# Antibody changes against an XRE family transcriptional regulator

The target is an XRE family transcriptional regulator from Eubacteriales, possibly just one domain of it. Its site is a largely polar surface of helices and loops, and the binder is an antibody Fv.

Target sequence: MFTEIFVQLLQEKNLTAYKVAKETSISQGLMNEYKNGIKLPTLQNVVKIADCLDCSIDYLLGRTDNPEINK

Starting antibody: VH: EVKLEESGGGLVQPGGSMKLSCVASGFTVSNHQMNWVRQSPEKGLDWVAEIYYEDDKIVTHYAESVKGRFTISRDDSKNSVYLQMNNLRPEDTGIYYCTPFGPQDDYWGQGTLVTVSA VL: DVVMTQTPLSLPVSLGDQASISCRSSQSLVSSNGNTFLHWFLQKPGQSPKLLIYKVSNRYSGVPERFSGSGSGTDFTLKISRVEAEDLGVYFCSQDYEPPGTFGGGTKLEIK

Predicted structure:
């Protein structure tokens, strides 16, 4: 769910787990575990990842097909 | 507990070769961009090389001053990173550190001293 | 490569003084997301470098509040409000926005 959408967003935006880790200040090791489906992010890290990728939390978690951030 | 241990340094003459090793524990090297950073009294800290995975491919980059002479590599089964240094010059002298180098990954070893002297 | 220029090269102080160190980059370090990839390291005598401040103004875990960073664009400053003996050493700014990562030449904080 999260993992597939995260990997897809990395590909669509031409980003790497490394660049997302740099932008969010989340550990590179942890970000790669997210990418590889080993761990799911905490709520705080989901927010940081969603902000970095400029998408809604609902989209990132698979609750909608609309990537736009709701206000 | 995270630990990084650099080794393989020593005295070498100009034009010589040397291979540095870095063994990590407490974190998985293949999940990180790993870097060699060197330090000399004359030039301070100097980023040398980096290695990481991008979509199952190994990606490397080198500082211009070492391109064509140095090769960074890794062995994931040994959780290790290496730096093969060829055609060494006196300006390559310094302490070489291996580090993932980031806000949540600020891990450094003690470094290994490389001395290039005639 | 991005050139990082630090001033001063040596900063003699008395304990309890305020200290200020400047760093200038040869280009902007700001990403499209608005983050600025300018960091500060402290290297104490006989030790490896340690991260002090990341992304201009964020203190790394365990860094005392007397350290603060500021700046924007290409001009950055590290301040120490009350220098203690444990703060002595060499301070480096660095950037990892544009490969390869680069460092400033260092500022030695030392007792007068």

Residues are numbered sequentially along each chain, with no antibody numbering scheme. Initially, the heavy chain reaches target T16, Y18, K35 and the stretch from I26 to N32, while the light chain meets target K22, E23 and S25. Each mutant is built from, and compared with, the best design so far, called the current lead. All structures and binding outcomes here are computed, not measured.

## Heavy N31D/Q33F/D105S and light F37Y

Heavy N31D/Q33F/D105S with light F37Y is predicted to be severely damaging, so the starting design remains the current lead. Heavy N31, Q33 and D105 originally hydrogen-bond to target N32, Y18, S27 and Q28, while light F37 rests against target K22 and E23. The mutant cannot be placed reliably, leaving its contacts, and the change responsible, unknown.

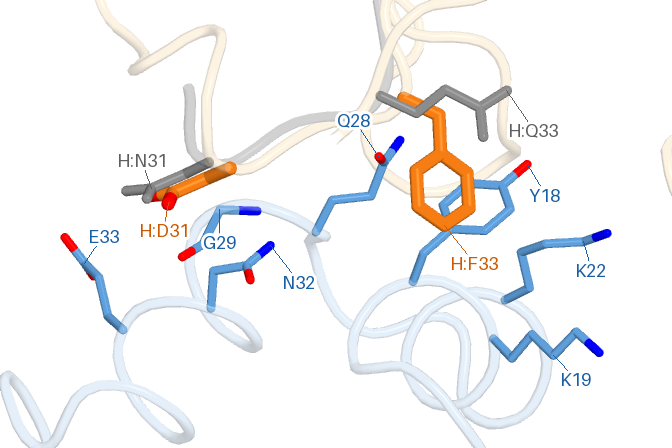
Heavy Q33F/N31D laid onto the starting pose near target Y18, Q28 and N32, with old side chains gray, new ones orange and target residues blue. These views use one predicted model apiece and draw its polar contacts as dashes; the text goes by what most predictions agree on, which may be fewer bonds.

## Heavy N31S and light Y54H/D96Y

Combining heavy N31S with light Y54H/D96Y leaves the ranking about level. Heavy S31 and light Y96 still touch target N32 and K22, respectively, but without the earlier backbone hydrogen bonds, and light H54 only grazes target S25. Gains elsewhere, including a bond from heavy Y53 to target Y18, may offset the losses. The current lead stays.

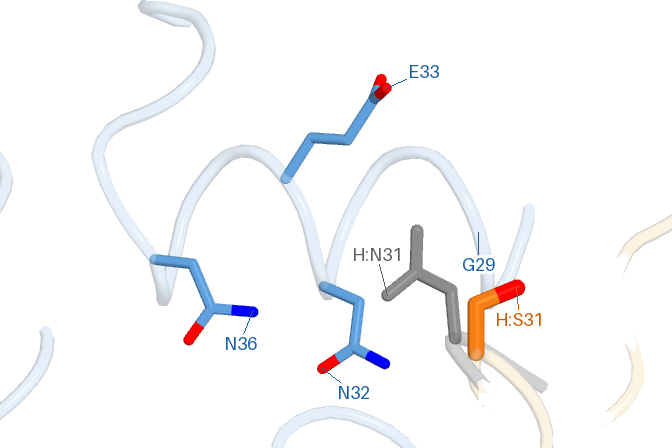
Heavy N31S beside target G29, N32 and E33.

## Heavy F101L/D106N and light N33S/N35S

Heavy F101L/D106N plus light N33S/N35S is predicted to be tolerated but no better, and is not kept. Neither heavy position has much target contact before or after. Both CDR-L1 serines hydrogen-bond to target E23, as hydroxyls readily do with a carboxylate, although light 35 loses its bond to that residue's backbone.

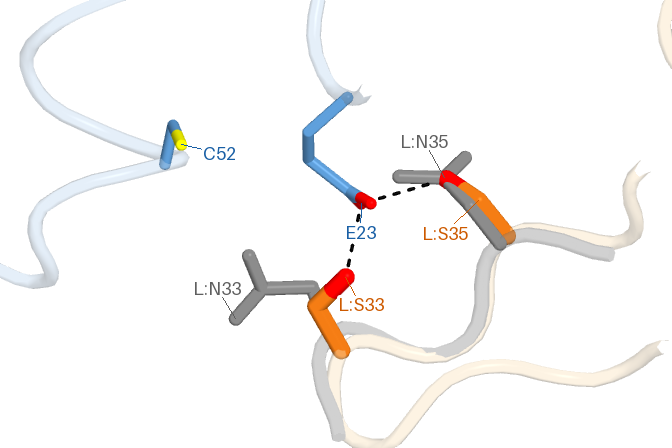
Light N33S/N35S near target E23 and C52.

## Heavy H32Y/D56E and light N33F

With heavy H32Y/D56E and light N33F, the design ranks higher and becomes the current lead. Light N33 touches only target E23, whereas phenylalanine also reaches L15, K19 and C52. Heavy Y32 still covers target Q28 and G29 but lacks histidine's bond to the G29 backbone, and heavy 56 stays clear of the target. Burying more nonpolar surface under the phenyl ring plausibly helps, though the changes are not separated.

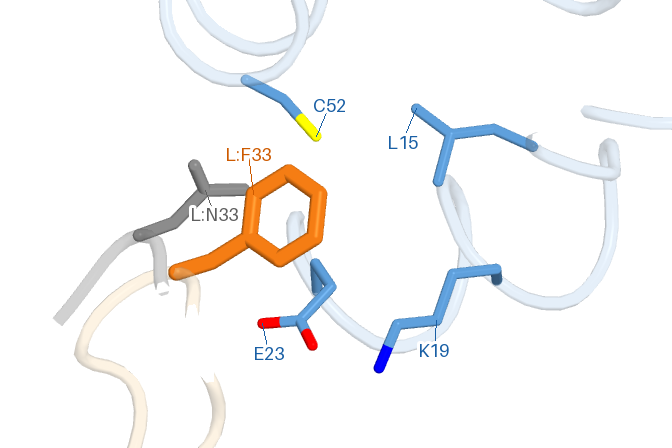
Light N33F among target L15, K19, E23 and C52.

## Heavy Y52R

Heavy Y52R is computed to be favorable and is carried forward. In CDR-H2, arginine lies against target Y18, as tyrosine does, while nearby heavy E54 gains contact with Y18 and a hydrogen bond to target T16. A positive guanidinium group can interact well with an aromatic ring, which may explain the benefit.

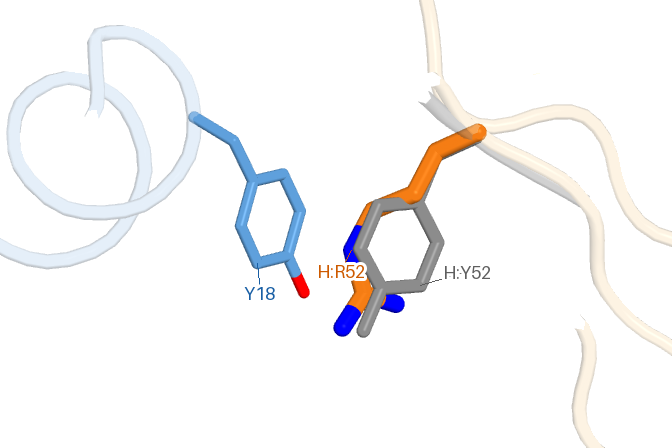
Heavy Y52R against target Y18.

## Light S32E

Light S32E is predicted to be neutral and is set aside. Serine has no lasting target contact, whereas glutamate forms a salt bridge with target K19 but also approaches the negative E23. Attraction and repulsion may cancel, so both neighbors matter when adding a charge. Heavy E54 also loses its bond to target T16.

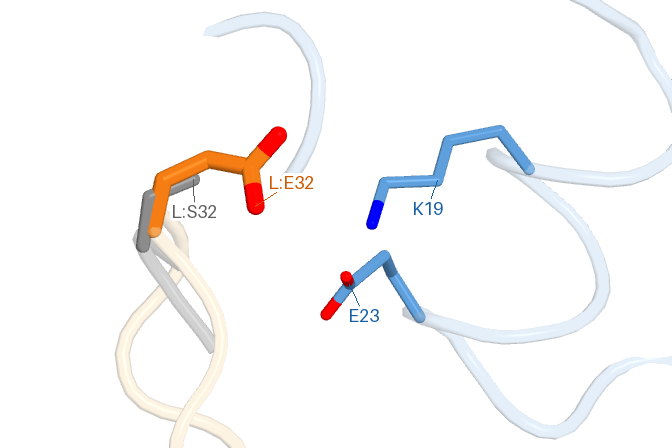
Light S32E near target K19 and E23.

## Heavy E54N

The ranking hardly moves with heavy E54N, and the current lead stands. The shorter, uncharged asparagine still touches target T16 but gives up glutamate's hydrogen bond to it and the contact with target Y18. Those interactions apparently contribute little to predicted binding.

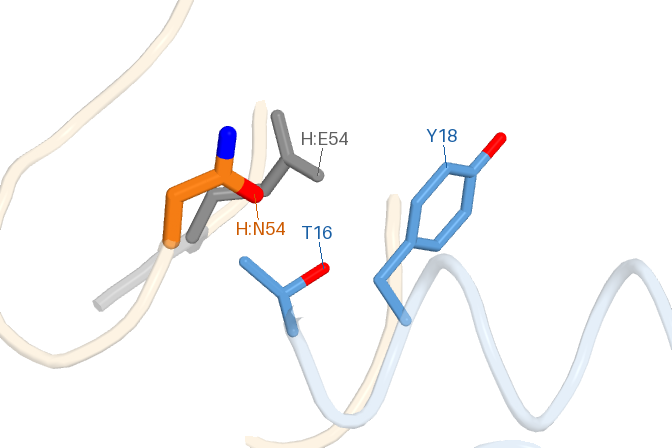
Heavy E54N beside target T16 and Y18.

## Heavy Q33N

Heavy Q33N is predicted to be tolerated, without displacing the current lead. Shortening this CDR-H1 side chain removes its hydrogen bond to target Y18, while preserving contact with that residue and a backbone bond to target Q28. Glutamine's bond to Y18 therefore seems dispensable.

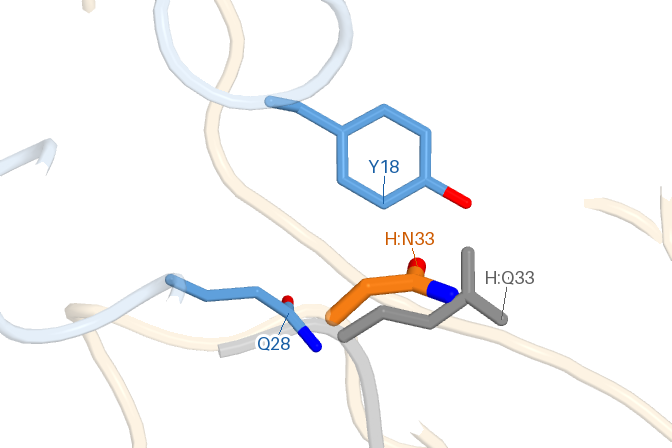
Heavy Q33N near target Y18 and Q28.

## Light N35S

On its own, light N35S ranks about the same and is not adopted. Asparagine bonds to both the side chain and backbone of target E23, and serine to the side chain alone. A small hydrogen-bond donor appears sufficient here.

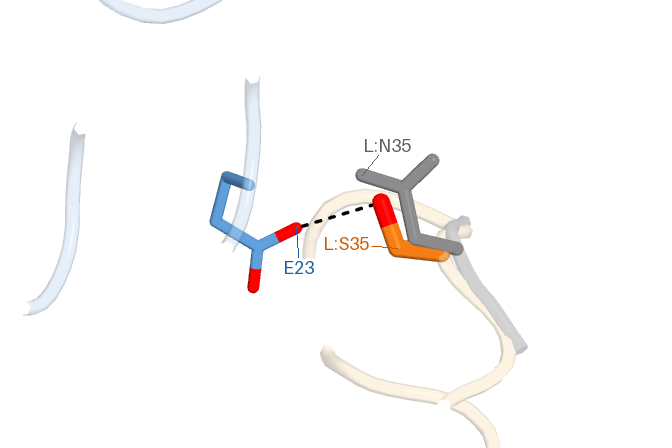
Light N35S facing target E23.

## Heavy N31D/Y32S/Q33M

Heavy N31D/Y32S/Q33M is computed to be unfavorable and is dropped. Heavy D31 shifts from target N32 to G29 and sits near the like-charged E33. Heavy S32 loses most of the ring's contact with target Q28 and G29, and heavy M33 leaves target Y18. Heavy D105 also loses its bonds to target S27 and Q28. Repulsion and poorer packing could both contribute.

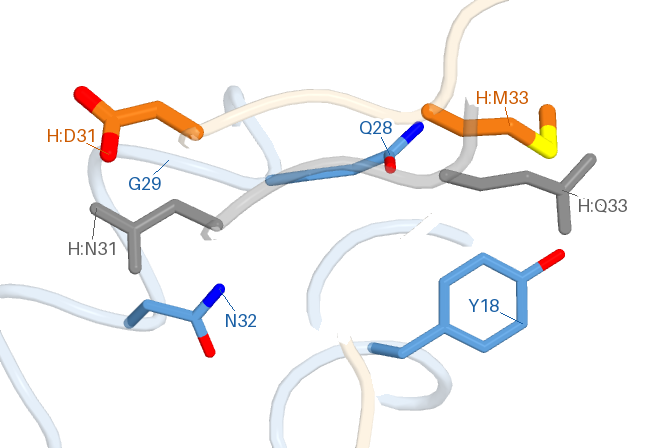
Heavy N31D/Q33M near target Y18, Q28, G29 and N32.

## Heavy R52Y/Q104E and light F33S

Heavy R52Y/Q104E together with light F33S ranks far lower, leaving the current lead in place. Light S33 bonds to target E23 but abandons L15, K19 and C52. In CDR-H3, heavy E104 bonds to the target backbone at S27 instead of S25 and loses I26. Heavy Y52 still touches target Y18, but undoing a favorable change probably adds to the cost.

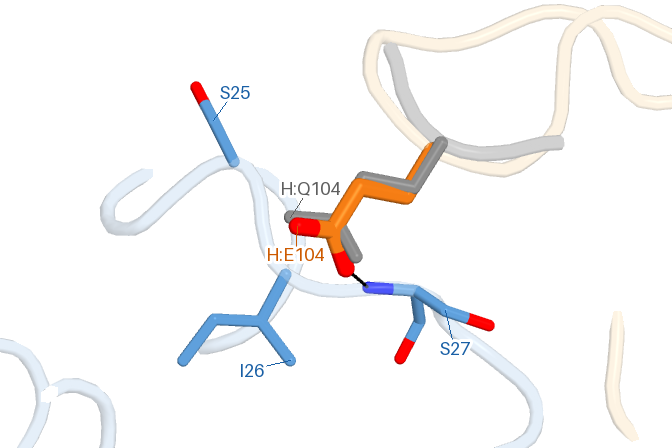
Heavy Q104E along target S25, I26 and S27.

## Heavy Y32F

Heavy Y32F is computed to make little difference, so tyrosine stays. Either ring covers target Q28 and G29, suggesting that the hydroxyl is unnecessary. Glycine, having no side chain, leaves room for a flat ring to approach the helix.

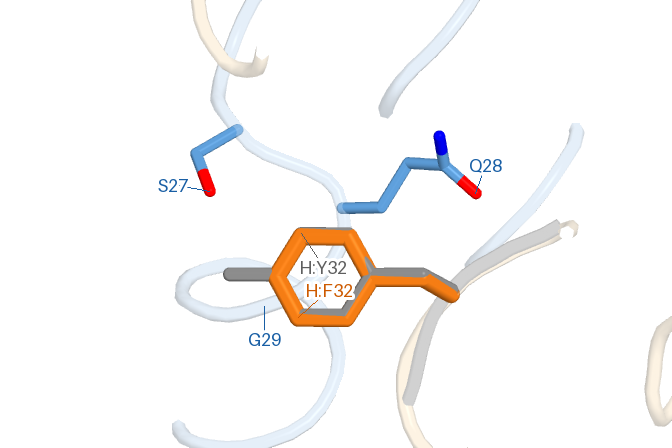
Heavy Y32F over target S27, Q28 and G29.

## Heavy E54T/P100I and light N35S

Heavy E54T/P100I with light N35S ranks alongside the current lead and is not retained. Heavy T54 keeps only a packing contact with target T16, and light S35 only the side-chain bond to target E23, echoing earlier tolerated changes. Heavy 100 skims target Q28 either way. Heavy F101 gains a bond to Q28 as heavy D105 loses its own, perhaps an even trade.

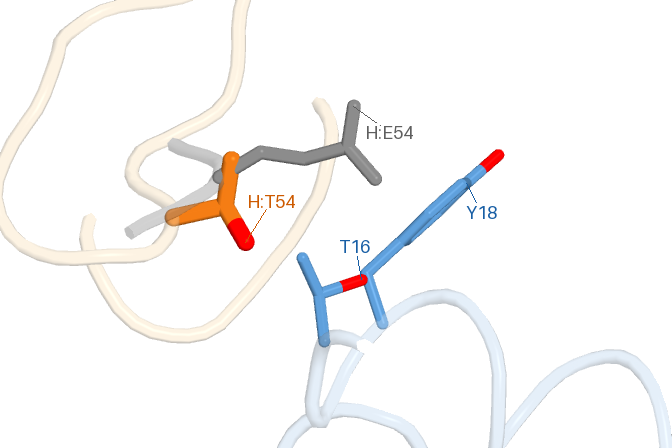
Heavy E54T beside target T16 and Y18.

## Heavy N31D/Q104L and light F33N

A large drop in rank follows heavy N31D/Q104L with light F33N, and the mutant is discarded. Heavy D31 keeps asparagine's contacts with target N32. Heavy L104 lies along target S25 to S27 but cannot supply glutamine's bond to the S25 backbone. Light N33 retreats to target E23 alone. Losing the ring is a plausible cause, but both mutants that lose it also replace heavy Q104.

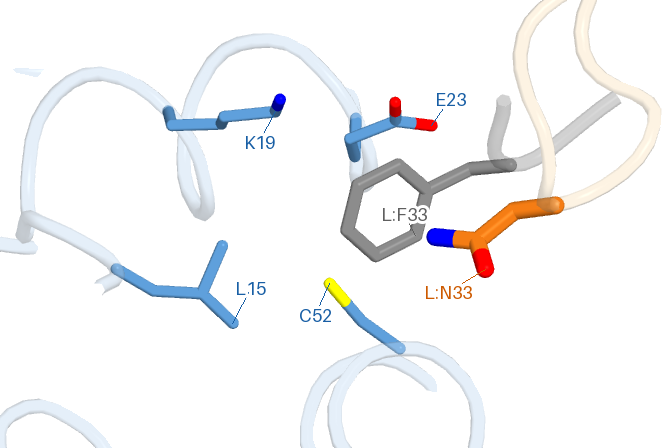
Light F33N near target L15, K19, E23 and C52.

## Heavy Q33A/Y53N/I58Y and light Y97L

Heavy Q33A/Y53N/I58Y plus light Y97L is predicted to be advantageous and becomes the current lead. Heavy A33 loses glutamine's hydrogen bond to target Y18 but still touches it and keeps the backbone bond to target Q28. The other changed positions make little or no contact.

Around them, CDR-H2 finds new partners. Heavy E50 bonds to target Y18, heavy D55 to the backbone of target A17, and heavy E56 to target T16, while heavy E54 disengages. The small alanine may make room for this arrangement, but no mutant tests it alone.

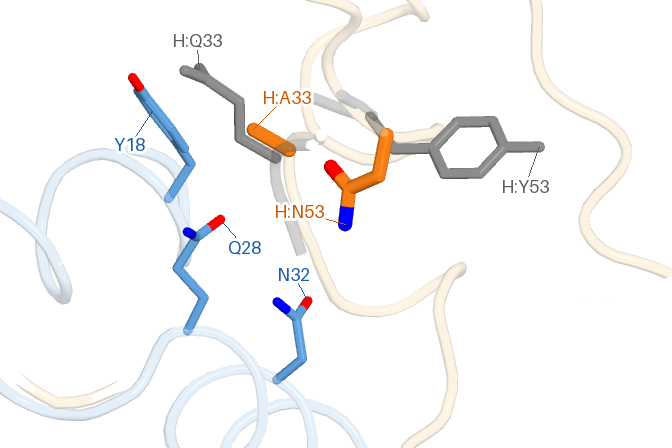
Heavy Q33A/Y53N near target Y18, Q28 and N32.

## Heavy N31Y and light S31E/F33W

Heavy N31Y with light S31E/F33W is predicted to be tolerated, with no gain, and is not kept. Heavy Y31 retains its hold on target N32 and adds contact with G29. Light E31 replaces a hydrogen bond to target E23 with a like-charge approach, and light W33 keeps E23 but loses L15 and C52. The contacts do not readily explain why these losses cost so little.

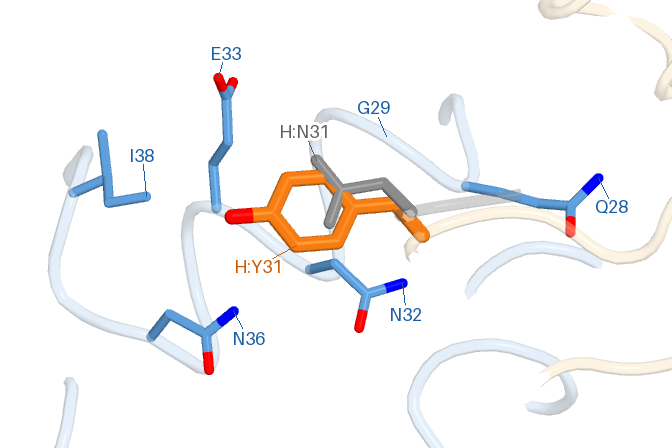
Heavy N31Y near target G29, N32 and E33.

## The final design

The best design carries heavy H32Y/Q33A/Y52R/Y53N/D56E/I58Y and light N33F/Y97L. It ranks far higher than the start, with a confidently predicted interface.

Final sequence: VH: EVKLEESGGGLVQPGGSMKLSCVASGFTVSNYAMNWVRQSPEKGLDWVAEIRNEDEKYVTHYAESVKGRFTISRDDSKNSVYLQMNNLRPEDTGIYYCTPFGPQDDYWGQGTLVTVSA VL: DVVMTQTPLSLPVSLGDQASISCRSSQSLVSSFGNTFLHWFLQKPGQSPKLLIYKVSNRYSGVPERFSGSGSGTDFTLKISRVEAEDLGVYFCSQDLEPPGTFGGGTKLEIK

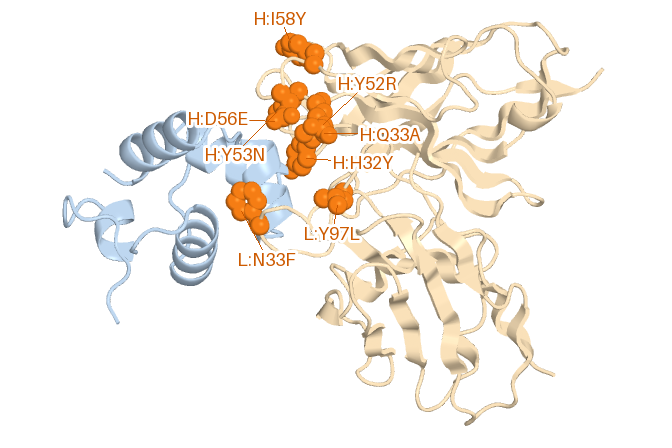
The final complex, with the target pale blue, the antibody pale orange and side chains that differ from the start as orange spheres.

## What this target wants from a binder

Around target Y18, the predictions favor arginine at heavy 52, the only improvement traced to a single change. They also favor a design with a small residue at heavy 33, where acidic heavy E50, D55 and E56 bond to target T16 through Y18 and heavy D55 pairs with target K35.

Aromatic rings appear to suit heavy 32, over target Q28 and G29, and light 33, where phenylalanine reaches target L15, E23 and C52. Target E23 also takes hydrogen bonds from light S31, N35 and K55, with serine adequate at light 35. Polar heavy Q104 and D105 hold target I26 to Q28 and are best retained.

The predictions argue against aspartate at heavy 31, bulky residues at heavy 33, and shrinking either ring, although all of these come from combined changes. Reworking heavy 54 or adding an acid beside target E23 brings no predicted gain.